# Recognition of an Enterococcus PemK/MazF toxin by a helical minibinder

The target was a PemK/MazF family toxin from a type II toxin-antitoxin system of Enterococcus.

Target sequence: MPNRSLIGTIRNTRMPYYDIQTDKVAFKARPVLIIGVENDRGMTDLTVVPVSKISDSRRIIENSDIKLDKSIYPLCNLKEPVSYIRASKLSTVSSKDTSKNEICNLKECYSDFYEEILSAVKFYINGL

Starting minibinder, 64 residues: MEELFSMTPEEMLKELKEIGKDPEDIKIAEKLFELYIKSKKNPEKQRKVKLLIKAFYWINLQKN

Structure prediction before any mutation:
């Protein structure tokens, strides 16, 4: 399967963080939406935005944090009933750290919603 | 050899200007190119600008 098939899918990726209690770098699986790939085959860097729970409503960024409610999007196999796709939090992750298990294919299953997310990313880019 | 050549940020922006249908997207591409040139002496800033260019490129490729 070419890496371009990853575009539009939500998957978990291993992300490093500094664990203050152990004074070491550790890793946590976090869901991301993949919007681009660097190479079509083999190992590749992926352009992603995070999919995260935002417990404090004051932290929600208007027009950038796109609500993903499982009651509206039931094919999304996320743990949380409500998550946010954080269009302003672009990053790069490696396909080697990214799960082969697809949580959801937003591009194929919820194409209008996926386009809304891409528009939010573009809006962020335009405001810089 | 199965490794694919990655497009440079310059190549991405040039392609976007050539196929751009929306004048606003062309203006964004021009803004990103200016930022890319201005950031060349600051590695951290250039890394961030490269990420923005890649995201914008993929968004535009996914339009109909």
């Amino acid at each position: 399967m070419p890496n371009r098939s990853l575009i539009g899918t939500i998957r978990n990726t291993r992300m490093p963080y500094y664990d203050i209690q152990t004074d070491k770098v550790a890793f946590k699986a976090r869901p991301v939406l993949i919007i681009g790939v660097e190479n079509d085959r083999g190992m590749t860097d992926l352009t992603v935005v995070p999919v995260s729970k935002i417990s404090d409503s004051r932290r929600i960024i208007e027009n950038s944090d796109i609500k993903l409610d499982k009651s509206i999007y039931p094919l999304c196999n996320l743990k949380e009933p409500v998550s946010y796709i954080r269009a302003s939090k672009l990053s790069t992750v490696s396909s080697k750290d990214t799960s082969k298990n697809e949580i959801c294919n937003l591009k194929e299953c919820y194409s209008d919603f996926y386009e809304e997310i891409l528009s939010a990313v573009k809006f962020y880019i335009n405001g810089l | 050899m199965e490794e694919l050549f990655s497009m440079t940020p310059e190549e991405m922006l040039k392609e976007l200007k050539e196929i751009g249908k929306d004048p606003e997207d062309i203006k964004i591409a021009e803004k990103l190119f200016e930022l890319y040139i201005k950031s060349k002496k600051n590695p951290e800033k250039q890394r961030k600008v490269k990420l923005l260019i890649k995201a914008f490129y993929w968004i535009n490729l996914q339009k109909n």

The site combined the target's C-terminal helix and tail (notably Y114, L118, K122, I125, N126 and L128) with adjacent strands and loops (I7, I35 to E38, L90 and S91). The binder faced it with its third and fourth helices.

All structures and outcomes below came from comparing computed models, and none was measured. In each trial a script made substitutions in the incumbent, the best design up to that point.

## Trial 1: I59V

Engagement of the target by the I59V variant was predicted to persist essentially unchanged. Valine, one carbon smaller but still branched and nonpolar, kept the isoleucine's contacts with target L118, V121 and K122. Elsewhere, binder N60 and K63 gained hydrogen bonds, while K31 lost one to target N126. The extra carbon appeared dispensable, and the incumbent stayed.

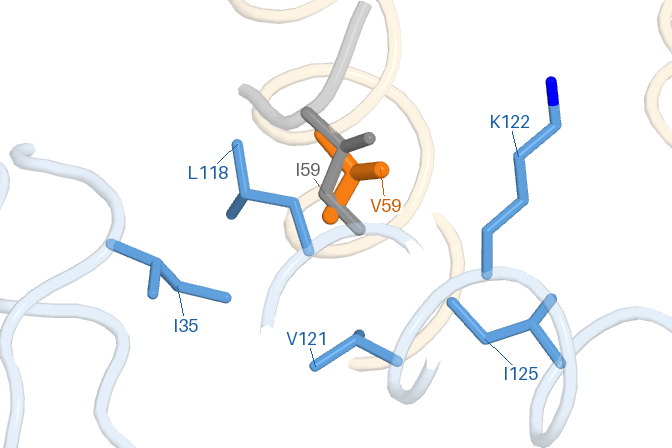
I59V beside target L118, V121 and K122, with the old side chain gray, the new one orange and target residues blue. Throughout, dashed lines are the polar contacts of just the one model drawn; the text counts only contacts that most of the models share.

## Trial 2: L32A

The computed effect of L32A was unfavorable for binding. From helix 3, leucine had rested against target I125, whereas alanine made no lasting contact. Binder L35 and L52 found new contacts nearby, but these apparently did not make up for the missing nonpolar bulk. Leucine was retained.

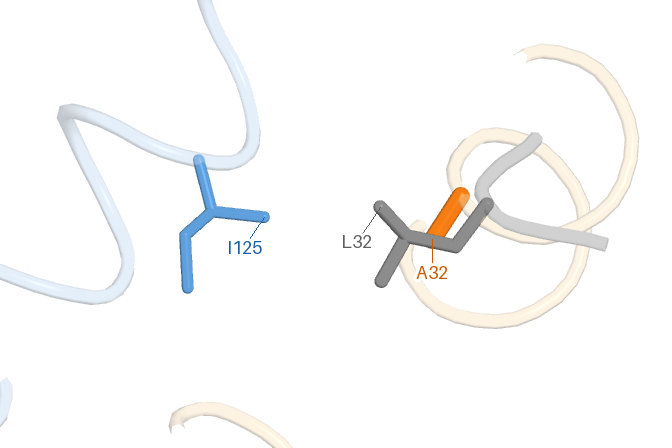
L32A and target I125.

## Trial 3: L32M, L52V, W58V, Q62S

The binder with L32M, L52V, W58V and Q62S was predicted to underperform the incumbent by a wide margin, and had no reliable placement on the target. Binder L32 and L52 had met target I125 and L128, W58 had covered target I7, G36 and V37, and Q62 had hydrogen-bonded to target I35 and Y114. Three of these side chains shrank at once, plausibly removing too much contact, though no single substitution could be blamed. All were dropped.

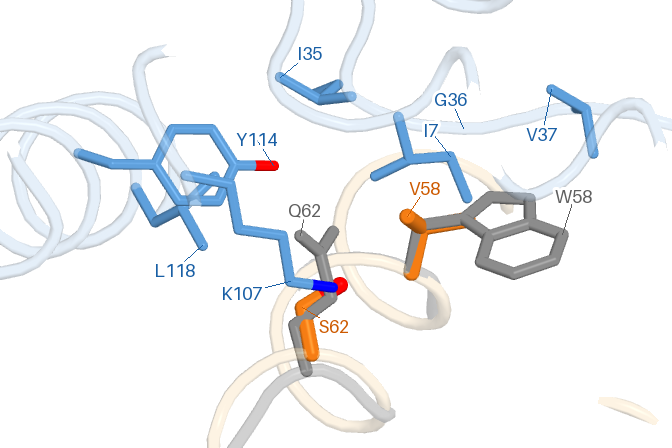
Q62S and W58V, overlaid on the incumbent's pose, near target I7, I35, V37 and Y114.

## Trial 4: K31M

K31M yielded a binder expected to grip the target far less firmly, with no dependable bound arrangement. The lysine, on helix 3, had donated hydrogen bonds to the backbone of target N126 and L128. A helix end exposes carbonyl oxygens that suit a positive amino group. Methionine offered similar length without charge or donor, which probably explained why lysine prevailed.

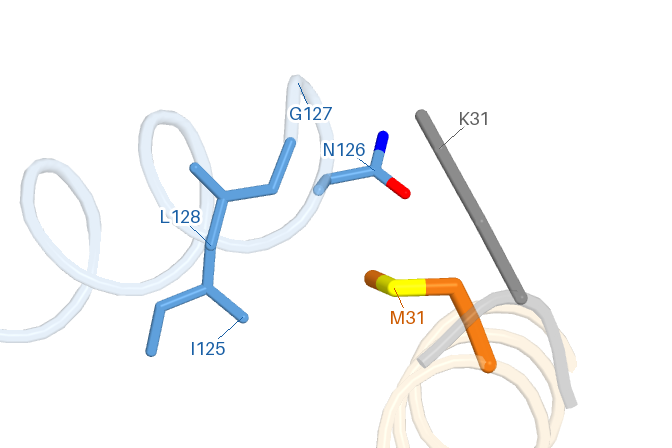
K31M beside target residues I125 to L128.

## Trial 5: G20A, L51M, N60Y, Q62E

With G20A, L51M, N60Y and Q62E, predicted engagement waned. Binder position 20 lay in a loop out of contact, and M51 preserved the leucine's contacts with target L90 and S91. Y60 newly touched and hydrogen-bonded to target K122. E62 formed a salt bridge with target K107 but gave up the glutamine's hydrogen bonds to target I35 and Y114. That exchange was a plausible cost, although this trial did not isolate it. The set was discarded.

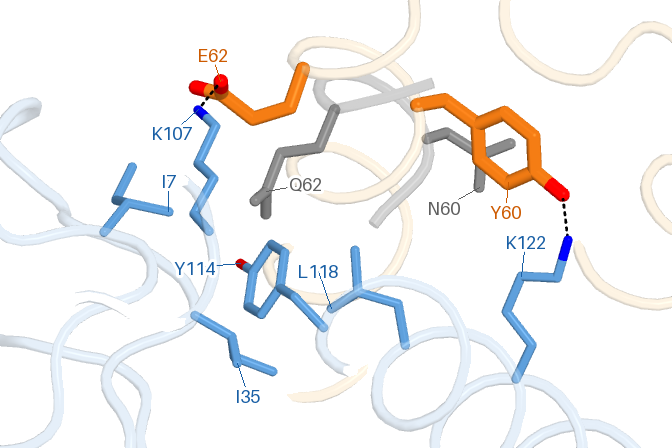
Q62E and N60Y among target I35, K107, Y114 and K122.

## Trial 6: K17I, A29L, L51A, I59L

Together, K17I, A29L, L51A and I59L were computed to be strongly unfavorable, leaving the binding geometry uncertain. Binder positions 17 and 29 had made no sustained target contact. L51A shortened the side chain facing target L90 and S91, and I59L moved a branch point beside target L118 and V121. Either the interface or the binder's own fold might have suffered, and the incumbent stood.

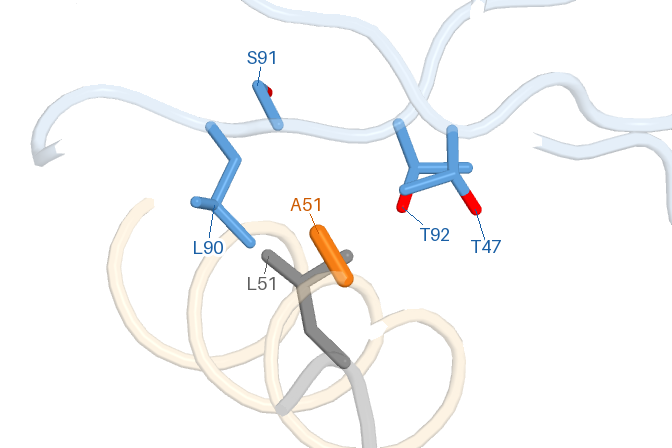
L51A near target T47, L90, S91 and T92.

## Trial 7: E2M, D25W, K63E

The binder carrying E2M, D25W and K63E fell short of the incumbent in predicted binding. M2 gained a contact with target D40, but W25 merely leaned on target K122, where aspartate had formed a salt bridge. Binder position 63 swapped one like-charge pairing for another: lysine had been near target K122, and glutamate lay near target E115. Neither charge seemed well suited there. None of the three was kept.

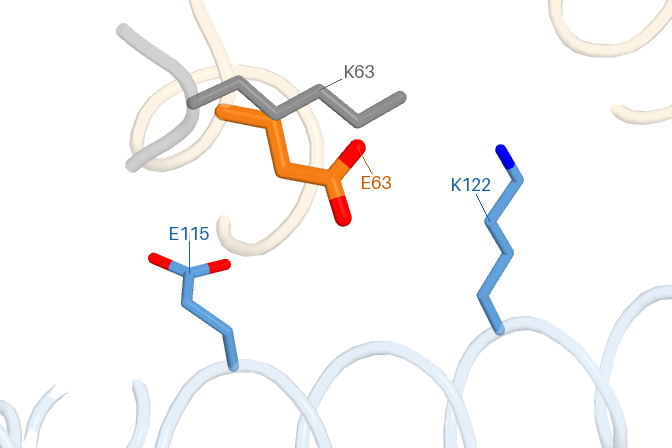
K63E with target E115 and K122.

## Trial 8: Q62E

Q62E alone gave a binder predicted to hold the target much less firmly. The salt bridge to target K107 returned, and the hydrogen bonds to Y114 and the I35 backbone again vanished. Glutamine's amide can both donate and accept hydrogen bonds, whereas a carboxylate only accepts, so the site appeared to need the amide. The loss exceeded that of trial 5, suggesting that the accompanying substitutions had cushioned it. Glutamine remained.

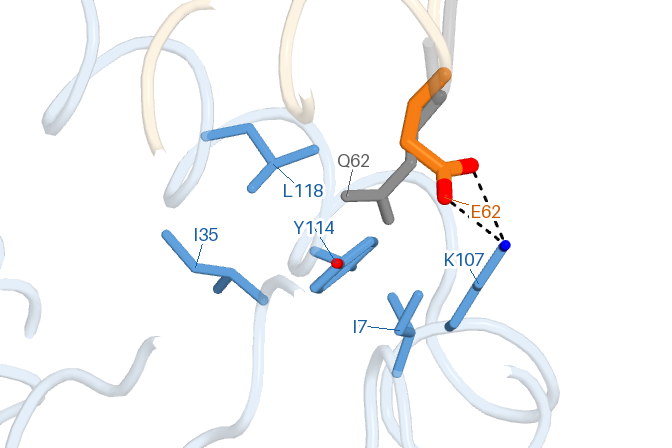
Q62E among target I35, K107, Y114 and L118.

## Trial 9: D25W

Modelled engagement by the D25W variant weakened. Tryptophan again replaced the salt bridge to target K122 with simple contact, and the binder shifted. Binder E24 took over the pairing with K122, but L51 left target L90 and S91, and K31 lost its bond to target N126. The aspartate, which was retained, may therefore have helped to position the binder as well as supplying charge.

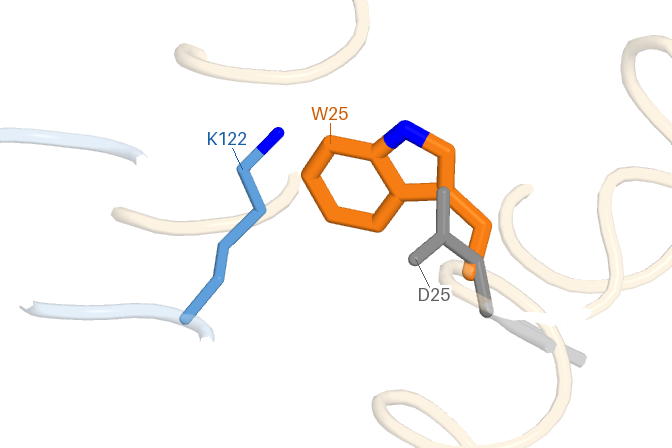
D25W and target K122.

## Trial 10: L4N, A55M, Q62I

The predicted effect of L4N, A55M and Q62I was sharply unfavorable, and no trustworthy complex emerged. Binder L4 had lain outside the interface. Methionine may have crowded target L90, which A55 already touched, and isoleucine could not reproduce the hydrogen bonds of Q62. The latter agreed with trial 8, but the contributions were inseparable. The variant was set aside.

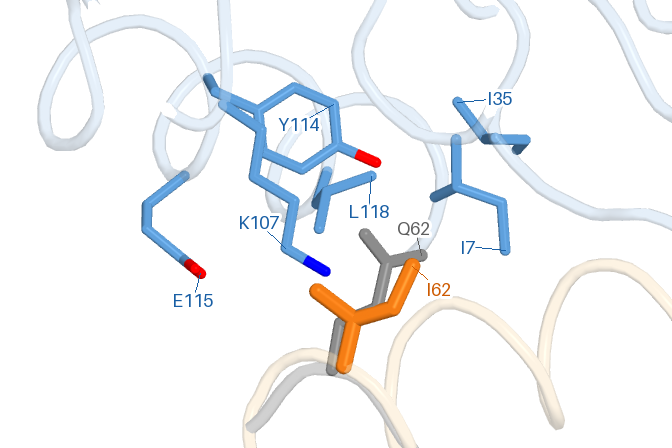
Q62I, superimposed on the incumbent's pose, near target I35, Y114 and L118.

## Trial 11: W58F

The binder with W58F was predicted to outbind the incumbent. On helix 4, tryptophan had contacted target I7, G36 and V37. Phenylalanine released I7, kept G36 and V37, and added E38 and T47. Glycine leaves a strand's backbone open to a flat ring, and the smaller ring seemingly settled there more snugly. Binder F5 also gained a backbone hydrogen bond with target N39, while I59 and Q62 lost contact with target K122 and L118, respectively. This variant became the incumbent.

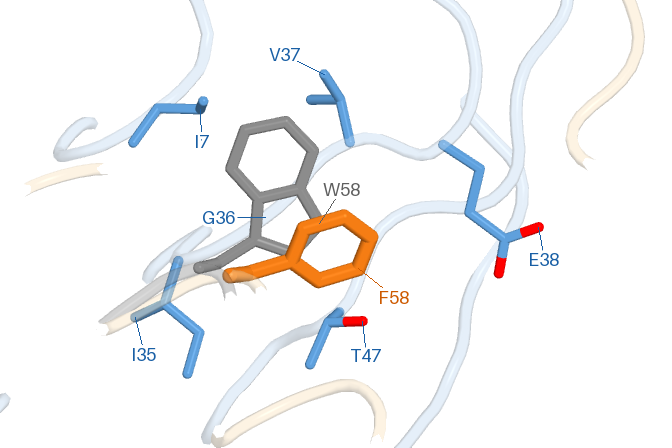
W58F over target G36, V37, E38 and T47.

## Trial 12: Q62W

Q62W produced a binder whose expected grip was far weaker. Tryptophan lay against target R4 and I7 and made a backbone hydrogen bond with target K107, but the bonds to target I35 and Y114 disappeared. As with glutamate, new contacts apparently could not replace the amide's pair of bonds. The incumbent kept its glutamine.

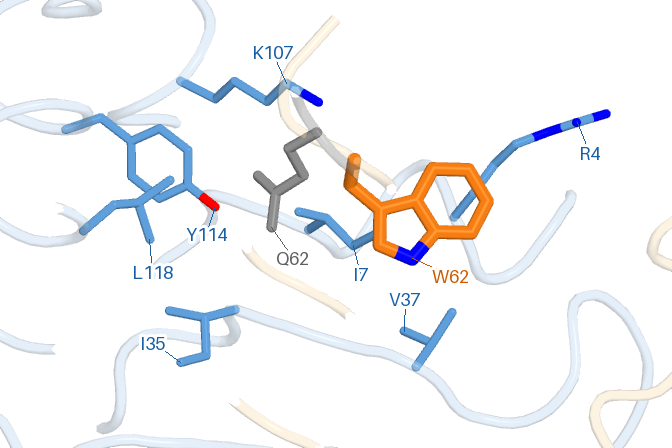
Q62W near target R4, I7, I35, K107 and Y114.

## Trial 13: F5N, I28D, F58N, I59W

With F5N, I28D, F58N and I59W, computed engagement fell steeply, and the binder's position became uncertain. Polar groups replaced nonpolar ones at binder positions 5 (against target E38), 28 (against K122 and N126) and 58 (over G36 and V37). Tryptophan also added bulk against target L118 and V121. Lost nonpolar contact and crowding were both credible causes, and nothing was carried forward.

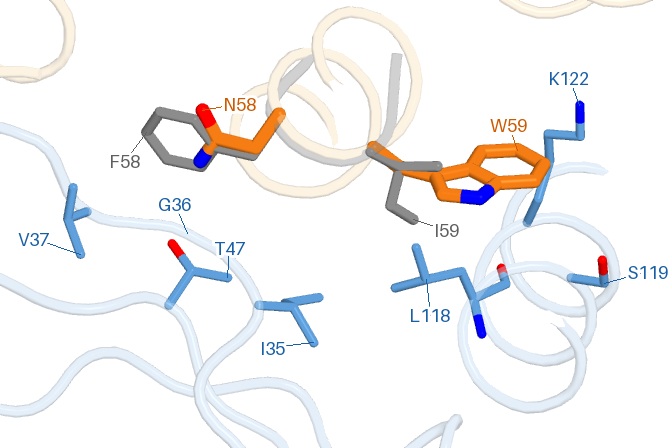
I59W and F58N, placed on the incumbent's pose, near target G36, V37, L118 and K122.

## Trial 14: L35E, L52F, K63Q

L35E, L52F and K63Q were jointly predicted to favor binding. Binder E35 reached target L128, which the leucine had not steadily touched. F52 kept contact with target Y124 and L128 and extended to L90 and I125, bridging a hydrophobic patch. Neutral Q63 removed the like-charge pairing with target K122 and hydrogen-bonded to both K122 and E115. Broader packing and better polar matching probably contributed, though neither was tested alone. All three entered the new incumbent.

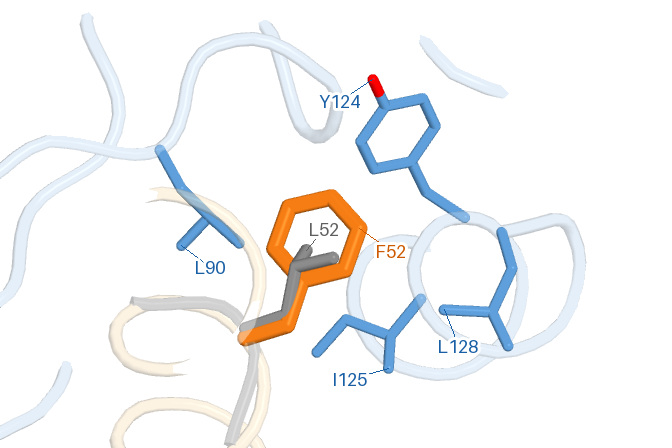
L52F among target L90, Y124, I125 and L128.

## Trial 15: E2Y, F5H, Q63Y

The binder with E2Y, F5H and Q63Y trailed the incumbent in predicted binding. On helix 1, Y2 gained contacts with target I7 and V37, and H5 hydrogen-bonded to target N39 and the E38 backbone. Y63, however, only grazed target L118, S119 and K122, forfeiting the glutamine's two hydrogen bonds. That loss may have outweighed the gains, and the incumbent was unchanged.

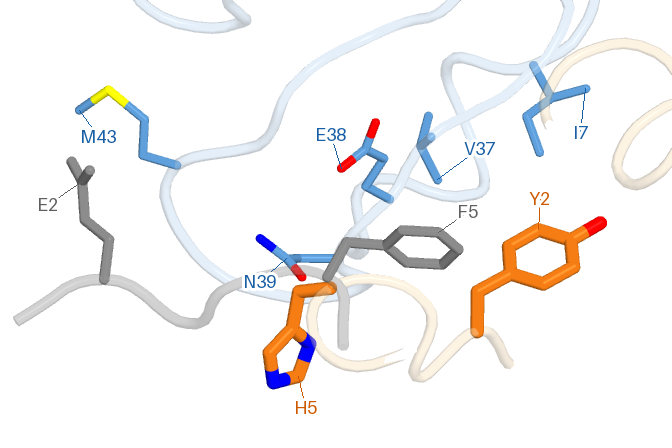
F5H and E2Y near target I7, V37, E38 and N39.

## Trial 16: G20A, E34K, K45R, Q46L

G20A, E34K, K45R and Q46L yielded a binder expected to grip the target more firmly. Of the four, only R45, on helix 4, made steady contact, lying against target L128. Binder M1 and D25 gained packing with target E38 and K122, respectively, while F5, L32 and F56 lost contacts. The L32 loss suggested that its touch on target I125 was not itself essential. These shifts did not clearly explain the improvement, but all four substitutions were adopted.

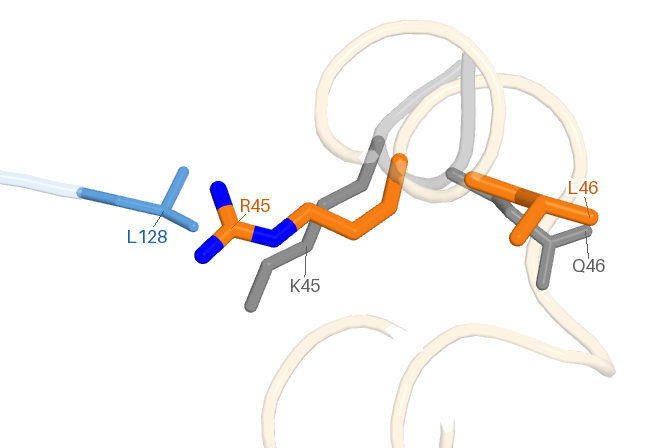
K45R and Q46L, with target L128.

## Trial 17: I28M

Predicted engagement by the I28M variant stayed about level. The binder's isoleucine had touched target N126, and the more flexible methionine also reached K122 and I125. Meanwhile, binder Q62 lost contact with target I7. The wider reach brought no evident benefit, so isoleucine stayed.

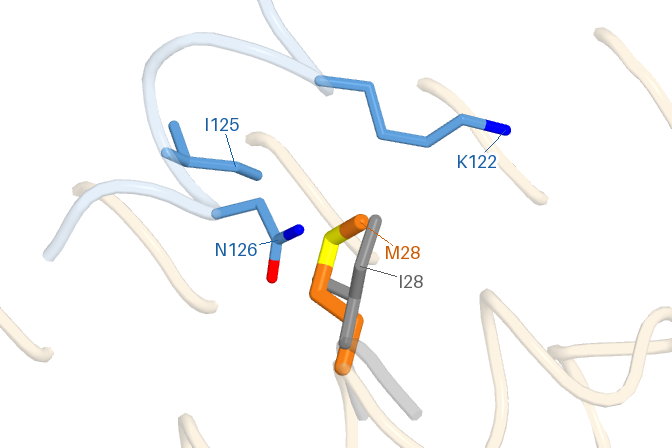
I28M beside target K122, I125 and N126.

## The resulting design

The best design was that of trial 16, which had accumulated G20A, E34K, L35E, K45R, Q46L, L52F, W58F and K63Q. Its predicted binding far exceeded that of the starting design, and its interface was modelled with confidence.

Final sequence: MEELFSMTPEEMLKELKEIAKDPEDIKIAEKLFKEYIKSKKNPERLRKVKLFIKAFYFINLQQN

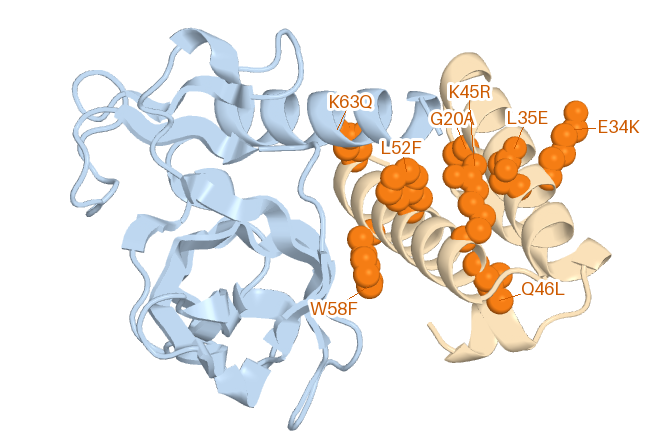
The final complex, with the target pale blue, the binder pale orange and side chains that differ from the start as orange spheres.

## What the target asked of a binder

The predictions favored three polar anchors on the binder: glutamine at 62 for target Y114 and the I35 backbone, lysine at 31 for the backbone at the target's C-terminal end, and aspartate at 25 for target K122. Every single substitution tried at these positions lowered predicted binding.

Between the anchors, the models preferred well-fitted nonpolar side chains. Phenylalanine surpassed tryptophan at binder position 58, over target G36 and V37. Isoleucine and valine served about equally at 59, as did isoleucine and methionine at 28, while leucine beat alanine at 32. With less certainty, because they arrived in groups, the predictions also favored phenylalanine at 52 for the target's L90, Y124, I125 and L128 patch, and neutral glutamine at 63 between its E115 and K122.

The computed outcomes argued against trading an anchor for bulk or a different salt bridge, placing either charge at binder position 63, and shrinking several interface side chains or making them polar at once. Added contacts alone did not reliably signal stronger predicted binding.